# A nanobody at the active-site face of thioredoxin

A tryptophan sits exposed just ahead of the catalytic cysteines of bacterial thioredoxin, our target, and its broad indole ring is the landmark of this site. The binder is a nanobody. Every structure and outcome here is computed, with a model's judgement of the interface standing in for any experiment.

Target sequence: MGANTVAVTDATFKDQVLESNGPVLVDFWATWCGPCRMIAPVLEEIARDHSDKLTVAKVDVDENPGVARDYKIMSIPTMMLFENGKPTKTIVGVKGKAALMRDLDSVLGTNA

Starting nanobody: QVQLQESGGGLVQAGGSLRLSCAASERLSSIAAVGWYRQAPGKEREFVATISSSGFIAYADSVKGRFTISRDNAKNTVYLQMNSLKPEDTAVYYCAAIFTRRGENEKYWGQGTQVTVSS

Backbone model:
């Protein structure tokens, strides 16, 4: 687990994601998932650089099947942006940092 | 030690389809994940698709929407349905069985099956 992302479990998801005071990008991943490992450094950079605007959380789907099933995660990596306790965007598959930043523009406020 | 036997490769025209099979010597439920990798001449082996014992799936971006991985536990077999094939998909396709032991992944490989997509 990287220094700038937070591990979230079935037990902590409500407190850490749904009841968070700010937007949370949830990364659903597993250890056997090569593409998940490719996106992980990108997510750490985003979390580090934008910690005042966004929390990046990681959910291991093998250890936390409850949350994965609740949100109908079938393929990984899948990232889900939560705002005010509700999913507002779903990003399936690997994206480069620039593309991912464009997907997150609404919460990162590049025009603010 | 698990043994993997790939089949279903061959020559196909661009736009065509192939289905690869990977038969495992152990029950699929005892293997954390089974996946497909490919290696084109002069390139490193690259990830294509994986399906876990719990049914979670991962695809490489280059094949997403065109390839479908599935499994048949009764036959101890994992399939890769490859549609809309492109010359860039030409490679030797390898099946891999992935075991997670003490937090580390351990891969066991089949011998590979050639897929050639003619332009």
């Amino acid at each position: 687990m990287g220094a700038n992302t937070v591990a979230v479990t079935d037990a902590t998801f409500k407190d850490q994601v749904l009841e968070s005071n700010g937007p949370v990008l949830v990364d659903f991943w597993a250890t056997w998932c090569g593409p998940c490992r490719m996106i992980a450094p990108v997510l750490e950079e985003i979390a580090r650089d934008h910690s005042d605007k966004l929390t990046v959380a990681k959910v291991d789907v093998d250890e936390n099947p409850g949350v994965a099933r609740d949100y109908k995660i079938m393929s990984i990596p899948t990232m889900m942006l939560f705002e005010n306790g509700k999913p507002t965007k779903t990003i399936v598959g690997v994206k480069g940092k620039a593309a991912l930043m464009r997907d997150l523009d609404s919460v990162l406020g590049t025009n603010a | 030690q698990v043994q993997l036997q790939e089949s279903g490769g061959g020559l196909v025209q661009a736009g065509g389809s192939l289905r690869l099979s990977c038969a495992a010597s152990e029950r699929l439920s005892s293997i954390a994940a089974v996946g497909w990798y490919r290696q084109a001449p002069g390139k490193e082996r690259e990830f294509v698709a994986t399906i876990s014992s719990s049914g979670f799936i991962a695809y490489a971006d280059s094949v997403k929407g065109r390839f479908t991985i599935s499994r048949d536990n009764a036959k101890n077999t994992v399939y890769l349905q490859m549609n809309s094939l492109k010359p860039e998909d030409t490679a030797v396709y390898y099946c891999a069985a992935i075991f997670t032991r003490r937090g580390e992944n351990e891969k066991y490989w089949g011998q590979g099956t050639q897929v050639t997509v003619s332009s």

Numbering runs sequentially along each chain, not by an antibody scheme. At the start, binder A33 in CDR1 and T50, S52 and F56 in CDR2 surround target W32. The backbone of binder I57 hydrogen-bonds to that of target M74 and I76, framework F47 rests on target P35, and CDR3's N105 bonds to the backbone of target T31. Each mutant is made from the current lead and compared with it.

## CDR2 and the target's M74–I76 stretch

I57->W, in CDR2, gives a large predicted gain and becomes the current lead. Tryptophan keeps the backbone hydrogen bonds to target M74 and I76 and adds packing against M74 and S75, while neighbouring binder F56 now reaches target I73 and M74. The flat indole probably covers this loop in a way isoleucine cannot.

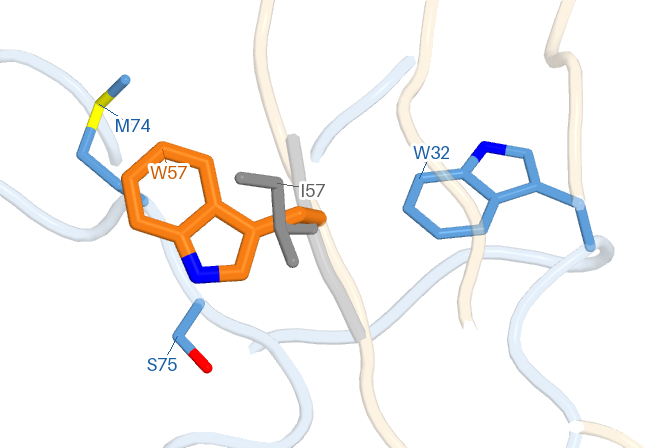
I57->W beside target W32, M74 and S75, with the old side chain gray, the new one orange and target residues blue. Dashes in these pictures mark polar contacts in a single prediction; the description keeps to bonds found in a majority of the models.

A33->M/G55->R is far less likely to bind, by the model. In the lead, binder A33 lies against target W32, and G55 in CDR2 only grazes target M74. The mutant cannot be placed reliably, so crowding at W32 is a guess, and either change could be responsible.

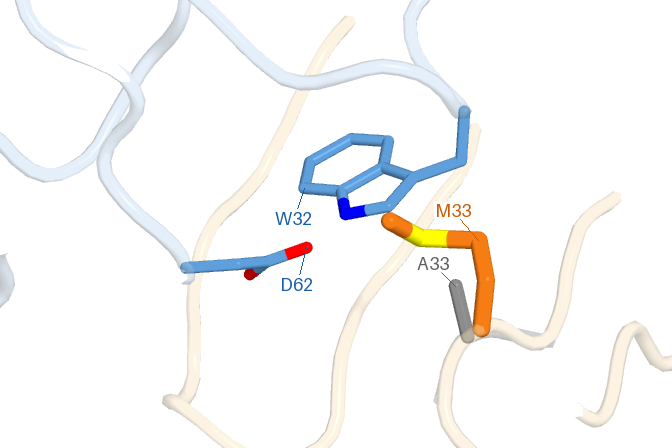
A33->M laid onto the earlier design's pose, with target W32 and D62.

W57->I/A58->M is a much poorer predicted binder. It removes the indole and lengthens the CDR2 alanine that sits against target C33 and I76. No dependable pose emerges. Reversing the first change presumably costs something, but methionine's share is unknown.

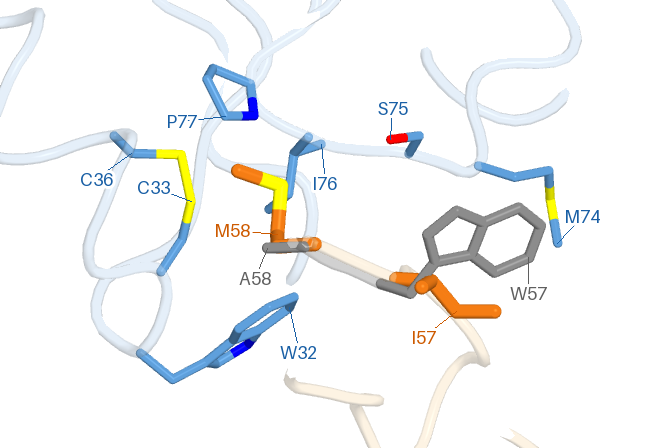
W57->I/A58->M laid onto the earlier pose, near target C33, M74, S75 and I76.

## Around target W32 and M74

T50->Y is predicted to destabilize the complex severely. Threonine and tyrosine both contact target W32 from CDR2, so the contacts alone don't explain it. My inference is that a phenol ring is too bulky to let the target's indole settle as it does against threonine.

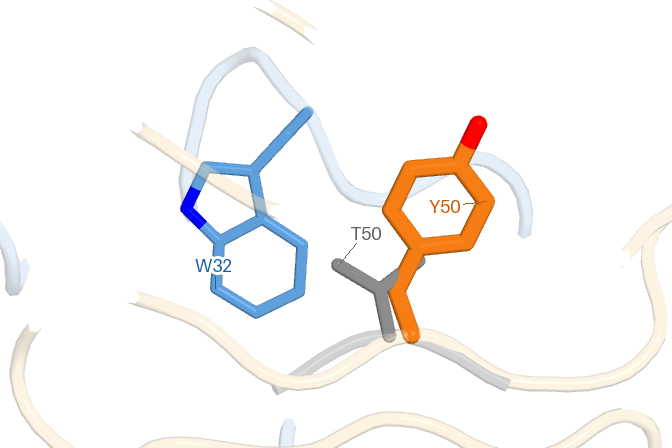
T50->Y next to target W32.

A33->I/A58->P brings a large predicted loss. The alanines had met target W32, C33 and I76, and the model finds no convincing arrangement without them. Isoleucine may crowd W32, or proline may distort the backbone beside binder W57 and its hydrogen bonds.

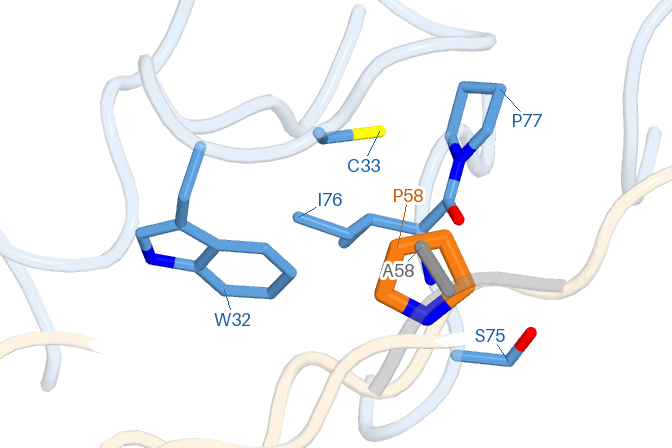
A58->P laid onto the earlier pose, with target W32, C33, S75, I76 and P77.

G55->V makes a poorer predicted binder. Valine, like glycine, only brushes target M74. Its beta-branched side chain may suit the CDR2 turn badly. Elsewhere, binder K107 comes close to target R37, a pairing of positive charges that could also contribute.

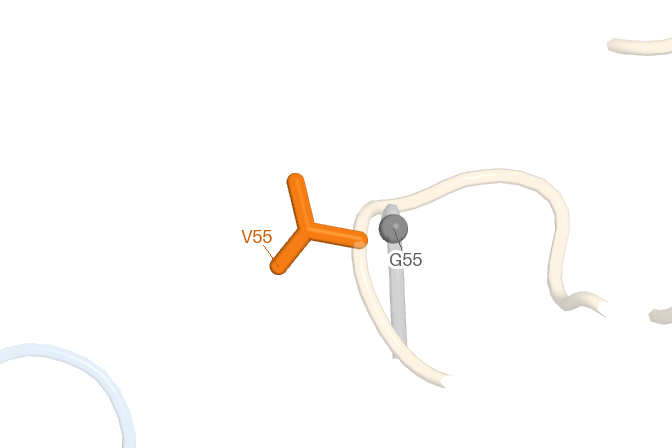
G55->V, with no target residue near enough to be drawn.

With W57->V, the nanobody is less likely to bind, by the model. The backbone hydrogen bonds and the contact with target S75 survive, but the packing against target M74 goes. Isoleucine lacks that packing too, which suggests that covering the methionine is part of tryptophan's advantage.

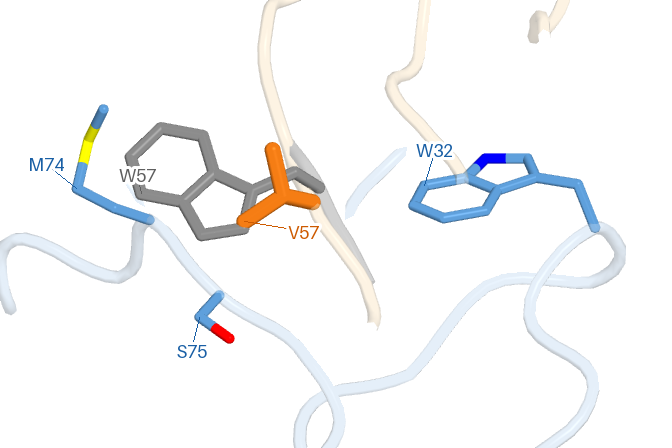
W57->V with target W32, M74 and S75.

A33->W/S52->H produces a large predicted loss. Small residues in CDR1 and CDR2, both touching target W32, become rings, and the model no longer settles on a binding mode. They plausibly take up room that the target's own tryptophan needs, though their effects can't be separated.

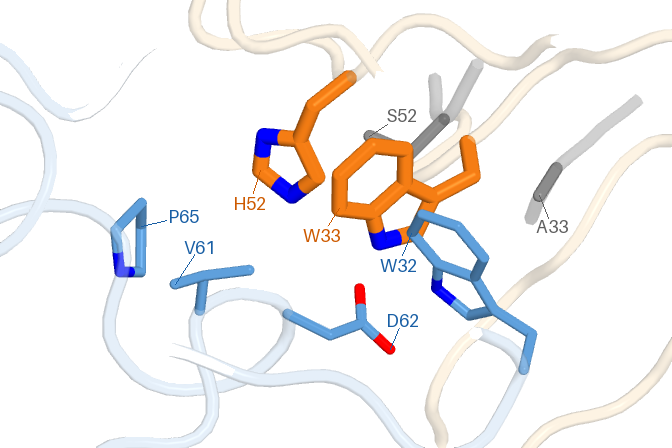
A33->W/S52->H among target W32, V61, D62 and P65.

## The CDR2 turn and its neighbours

S54->R/T100->V is a better predicted binder, and both changes join W57 in the current lead. Binder S54 has no consistent partner, whereas arginine reaches from CDR2 to hydrogen-bond with the backbone of target D62. In CDR3, position 100 skims target T31 before and after. The arginine's reach offers the more visible explanation, but neither change is tested alone.

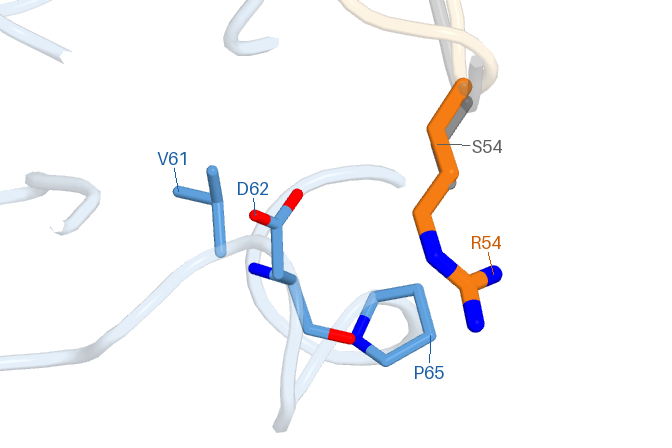
S54->R with target V61, D62 and P65.

A33->T/S52->M is predicted to destabilize the complex greatly. The lead's alanine and serine both lie against target W32, and their replacements leave no trustworthy pose to inspect. As with the rings tried here, I suspect there is too little space.

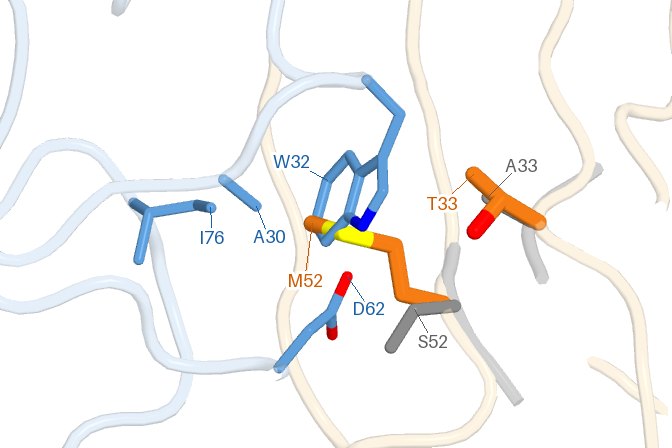
A33->T/S52->M laid onto the earlier pose, with target A30, W32, D62 and I76.

W57->I/A58->M, now made on the lead carrying R54 and V100, is a predicted loss. This time we can see the binder shift. I57 loses the backbone hydrogen bonds and scarcely meets target M74, while M58 lies against target W32, S75 and I76. Binder F47 leaves target G34 and P35, and binder F56 leaves target A68. New contacts, from binder A32 to target W32 and from binder S52 and R54 to target D62, apparently don't compensate. Since I57 makes the backbone bonds in the starting design, the longer methionine may be what displaces the strand.

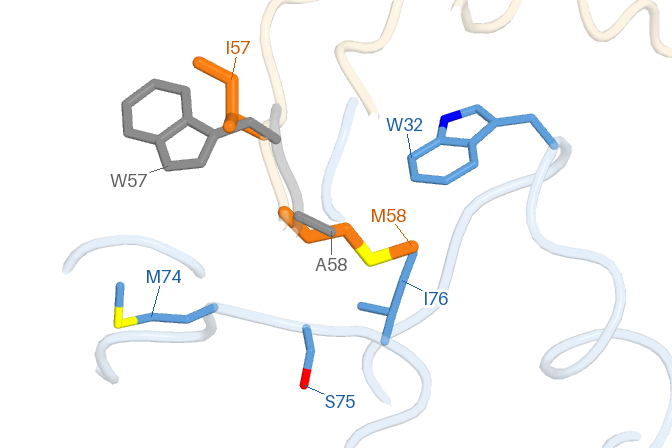
W57->I/A58->M with the old binder laid onto the new pose, beside target W32, M74, S75 and I76.

## The patch around target V61, A68 and I73

F56->Q is much less likely to bind, by the model. This CDR2 phenylalanine lies in a hydrophobic patch formed by target W32, V61, A68, I73 and M74. Glutamine still touches W32, V61 and M74 and adds a hydrogen bond to the I73 backbone, but that probably fails to repay the cost of putting a polar amide among nonpolar groups.

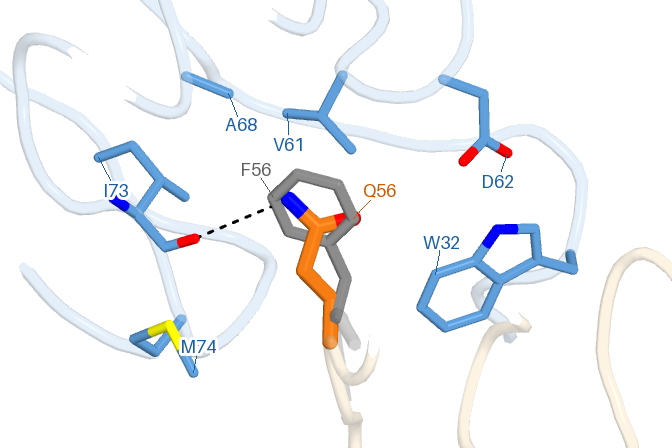
F56->Q amid target W32, V61, A68, I73 and M74.

T50->Y/F56->L gives a large predicted loss. Both original residues contact target W32, and the mutant's placement is too uncertain to interpret. T50->Y is very damaging alone, so we learn little about leucine in the patch.

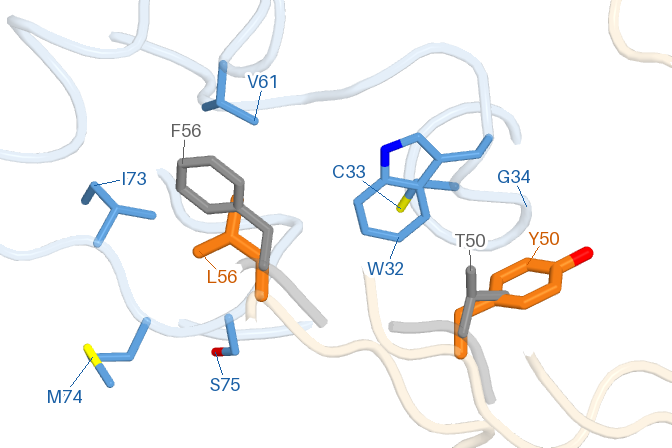
T50->Y/F56->L near target W32, V61, I73 and M74.

F56->W/N105->M is a poorer predicted binder. Tryptophan keeps phenylalanine's partners, adds target P65 and bonds to the backbone of target I73. In CDR3, methionine touches target T31 and W32 but gives up asparagine's hydrogen bonds to T31. Binder V100 also closes on T31, while binder F47 slips off target G34. The lost hydrogen bonds or an oversized ring might outweigh the added packing.

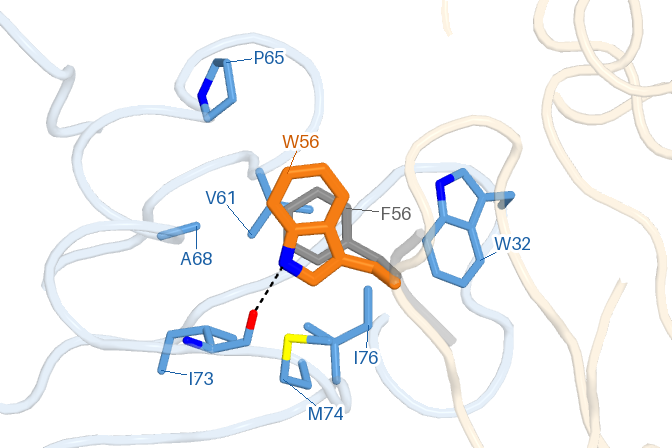
F56->W with target W32, V61, P65, A68, I73 and M74.

S52->I/W57->S is predicted to be strongly destabilizing. It puts a branched side chain where serine meets target W32 and removes the indole that covers target M74 and S75. Either could hurt, and the model offers no reliable complex to decide between them.

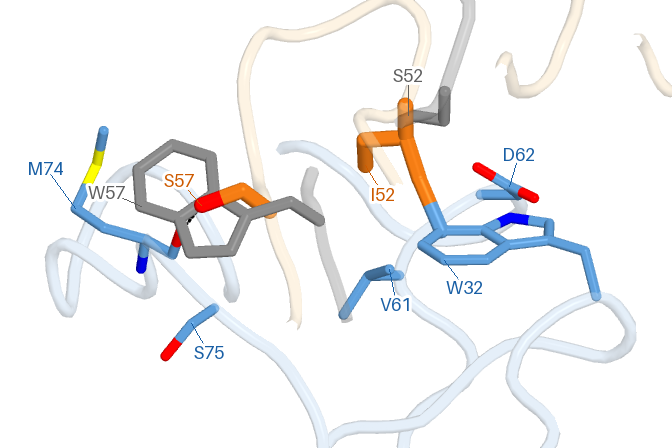
S52->I/W57->S with target W32, V61, D62, M74 and S75.

F56->M leaves predicted binding about the same, so the lead keeps phenylalanine. Methionine retains target W32, V61 and M74 but not A68 or I73. Binder T50 trades its packing against W32 for a hydrogen bond to that residue's backbone, and binder N105 loses its packing against target T31. Glutamine at 56 lies against the same residues as methionine and fares far worse, so nonpolar character seems to matter more than aromaticity.

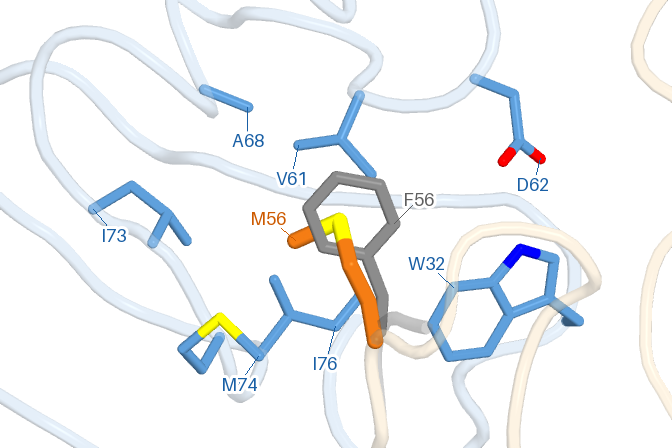
F56->M amid target W32, V61, A68, I73 and M74.

## The rim of the interface

A32->D, in the binder's CDR1, is more likely to bind, by the model, and is carried into the current lead. Neither alanine nor aspartate makes a lasting contact with the target, and the only difference elsewhere is that binder N105 loses its packing against target T31. The contacts don't explain this gain.

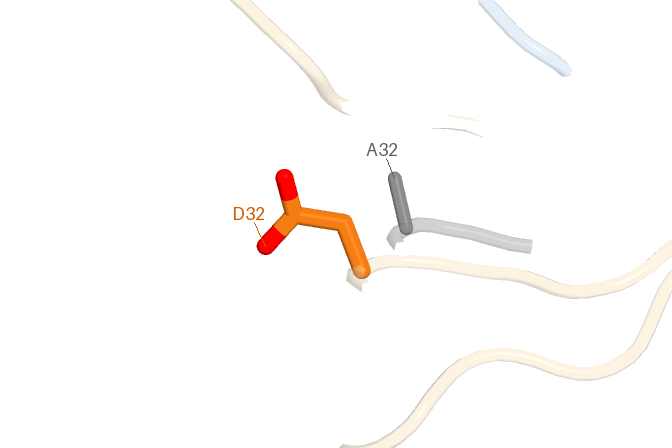
A32->D, with no target residue close enough to be shown.

G55->Y is roughly neutral for predicted binding and is not kept. Tyrosine makes only glancing contact with target M74, as glycine does, and binder N105 loses its hydrogen bond to the backbone of target T31. A large residue is evidently tolerated here, so valine's loss is unlikely to reflect size alone.

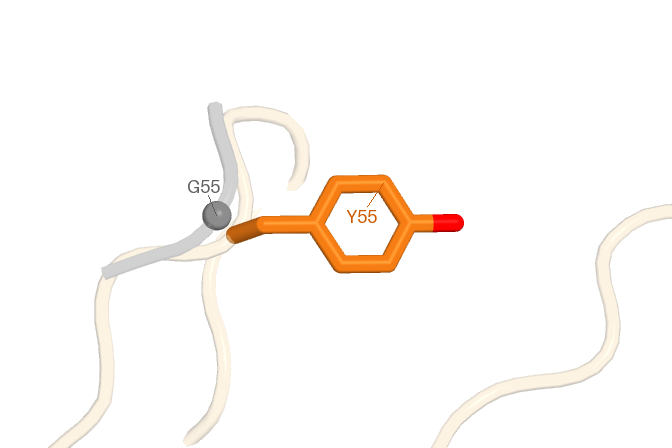
G55->Y, with no target residue within drawing range.

## The whole interface

The best design carries A32->D/S54->R/I57->W/T100->V. It is a far better predicted binder than the start, with a confidently modelled interface.

Final nanobody: QVQLQESGGGLVQAGGSLRLSCAASERLSSIDAVGWYRQAPGKEREFVATISSRGFWAYADSVKGRFTISRDNAKNTVYLQMNSLKPEDTAVYYCAAIFVRRGENEKYWGQGTQVTVSS

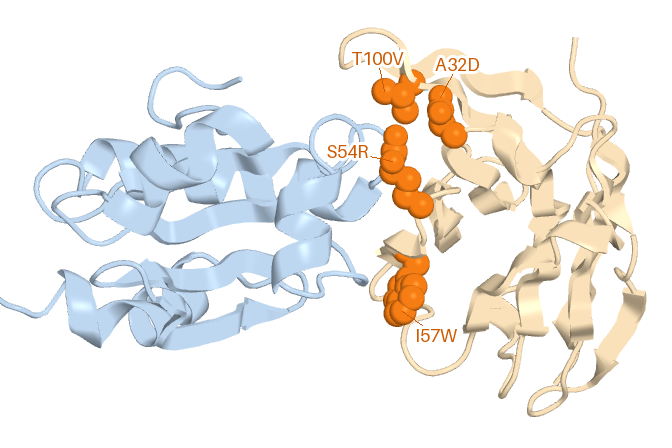
The final complex, with the target pale blue, the binder pale orange and side chains that differ from the start as orange spheres.

The predictions favor a binder that leaves room for target W32. Small side chains at binder positions 33, 50 and 52 (alanine, threonine and serine) cradle the indole, joined in the final model by I98 from CDR3. Every mutant that enlarges one of those small residues is a large predicted loss, although only position 50 is changed alone.

CDR2 carries most of the interface. At binder 56 the model prefers a hydrophobic side chain, phenylalanine or methionine, to polar glutamine. At 57 it favors tryptophan, which covers target M74 and S75 while its backbone pairs with M74 and I76. Alanine is the safest choice at 58, where methionine and proline appear only in unfavorable double mutants. On the flanks, binder F47 rests on target G34 and P35, and binder N105 hydrogen-bonds to target T31.

At the binder's rim, the predictions favor D32, for unclear reasons, and R54 together with V100. The arginine lies against target P65 in the final model, so its earlier hydrogen bond to D62 should not be treated as a fixed anchor. They argue against valine at 55, a smaller side chain at 57 and, most consistently, added bulk in the cradle around the target's tryptophan.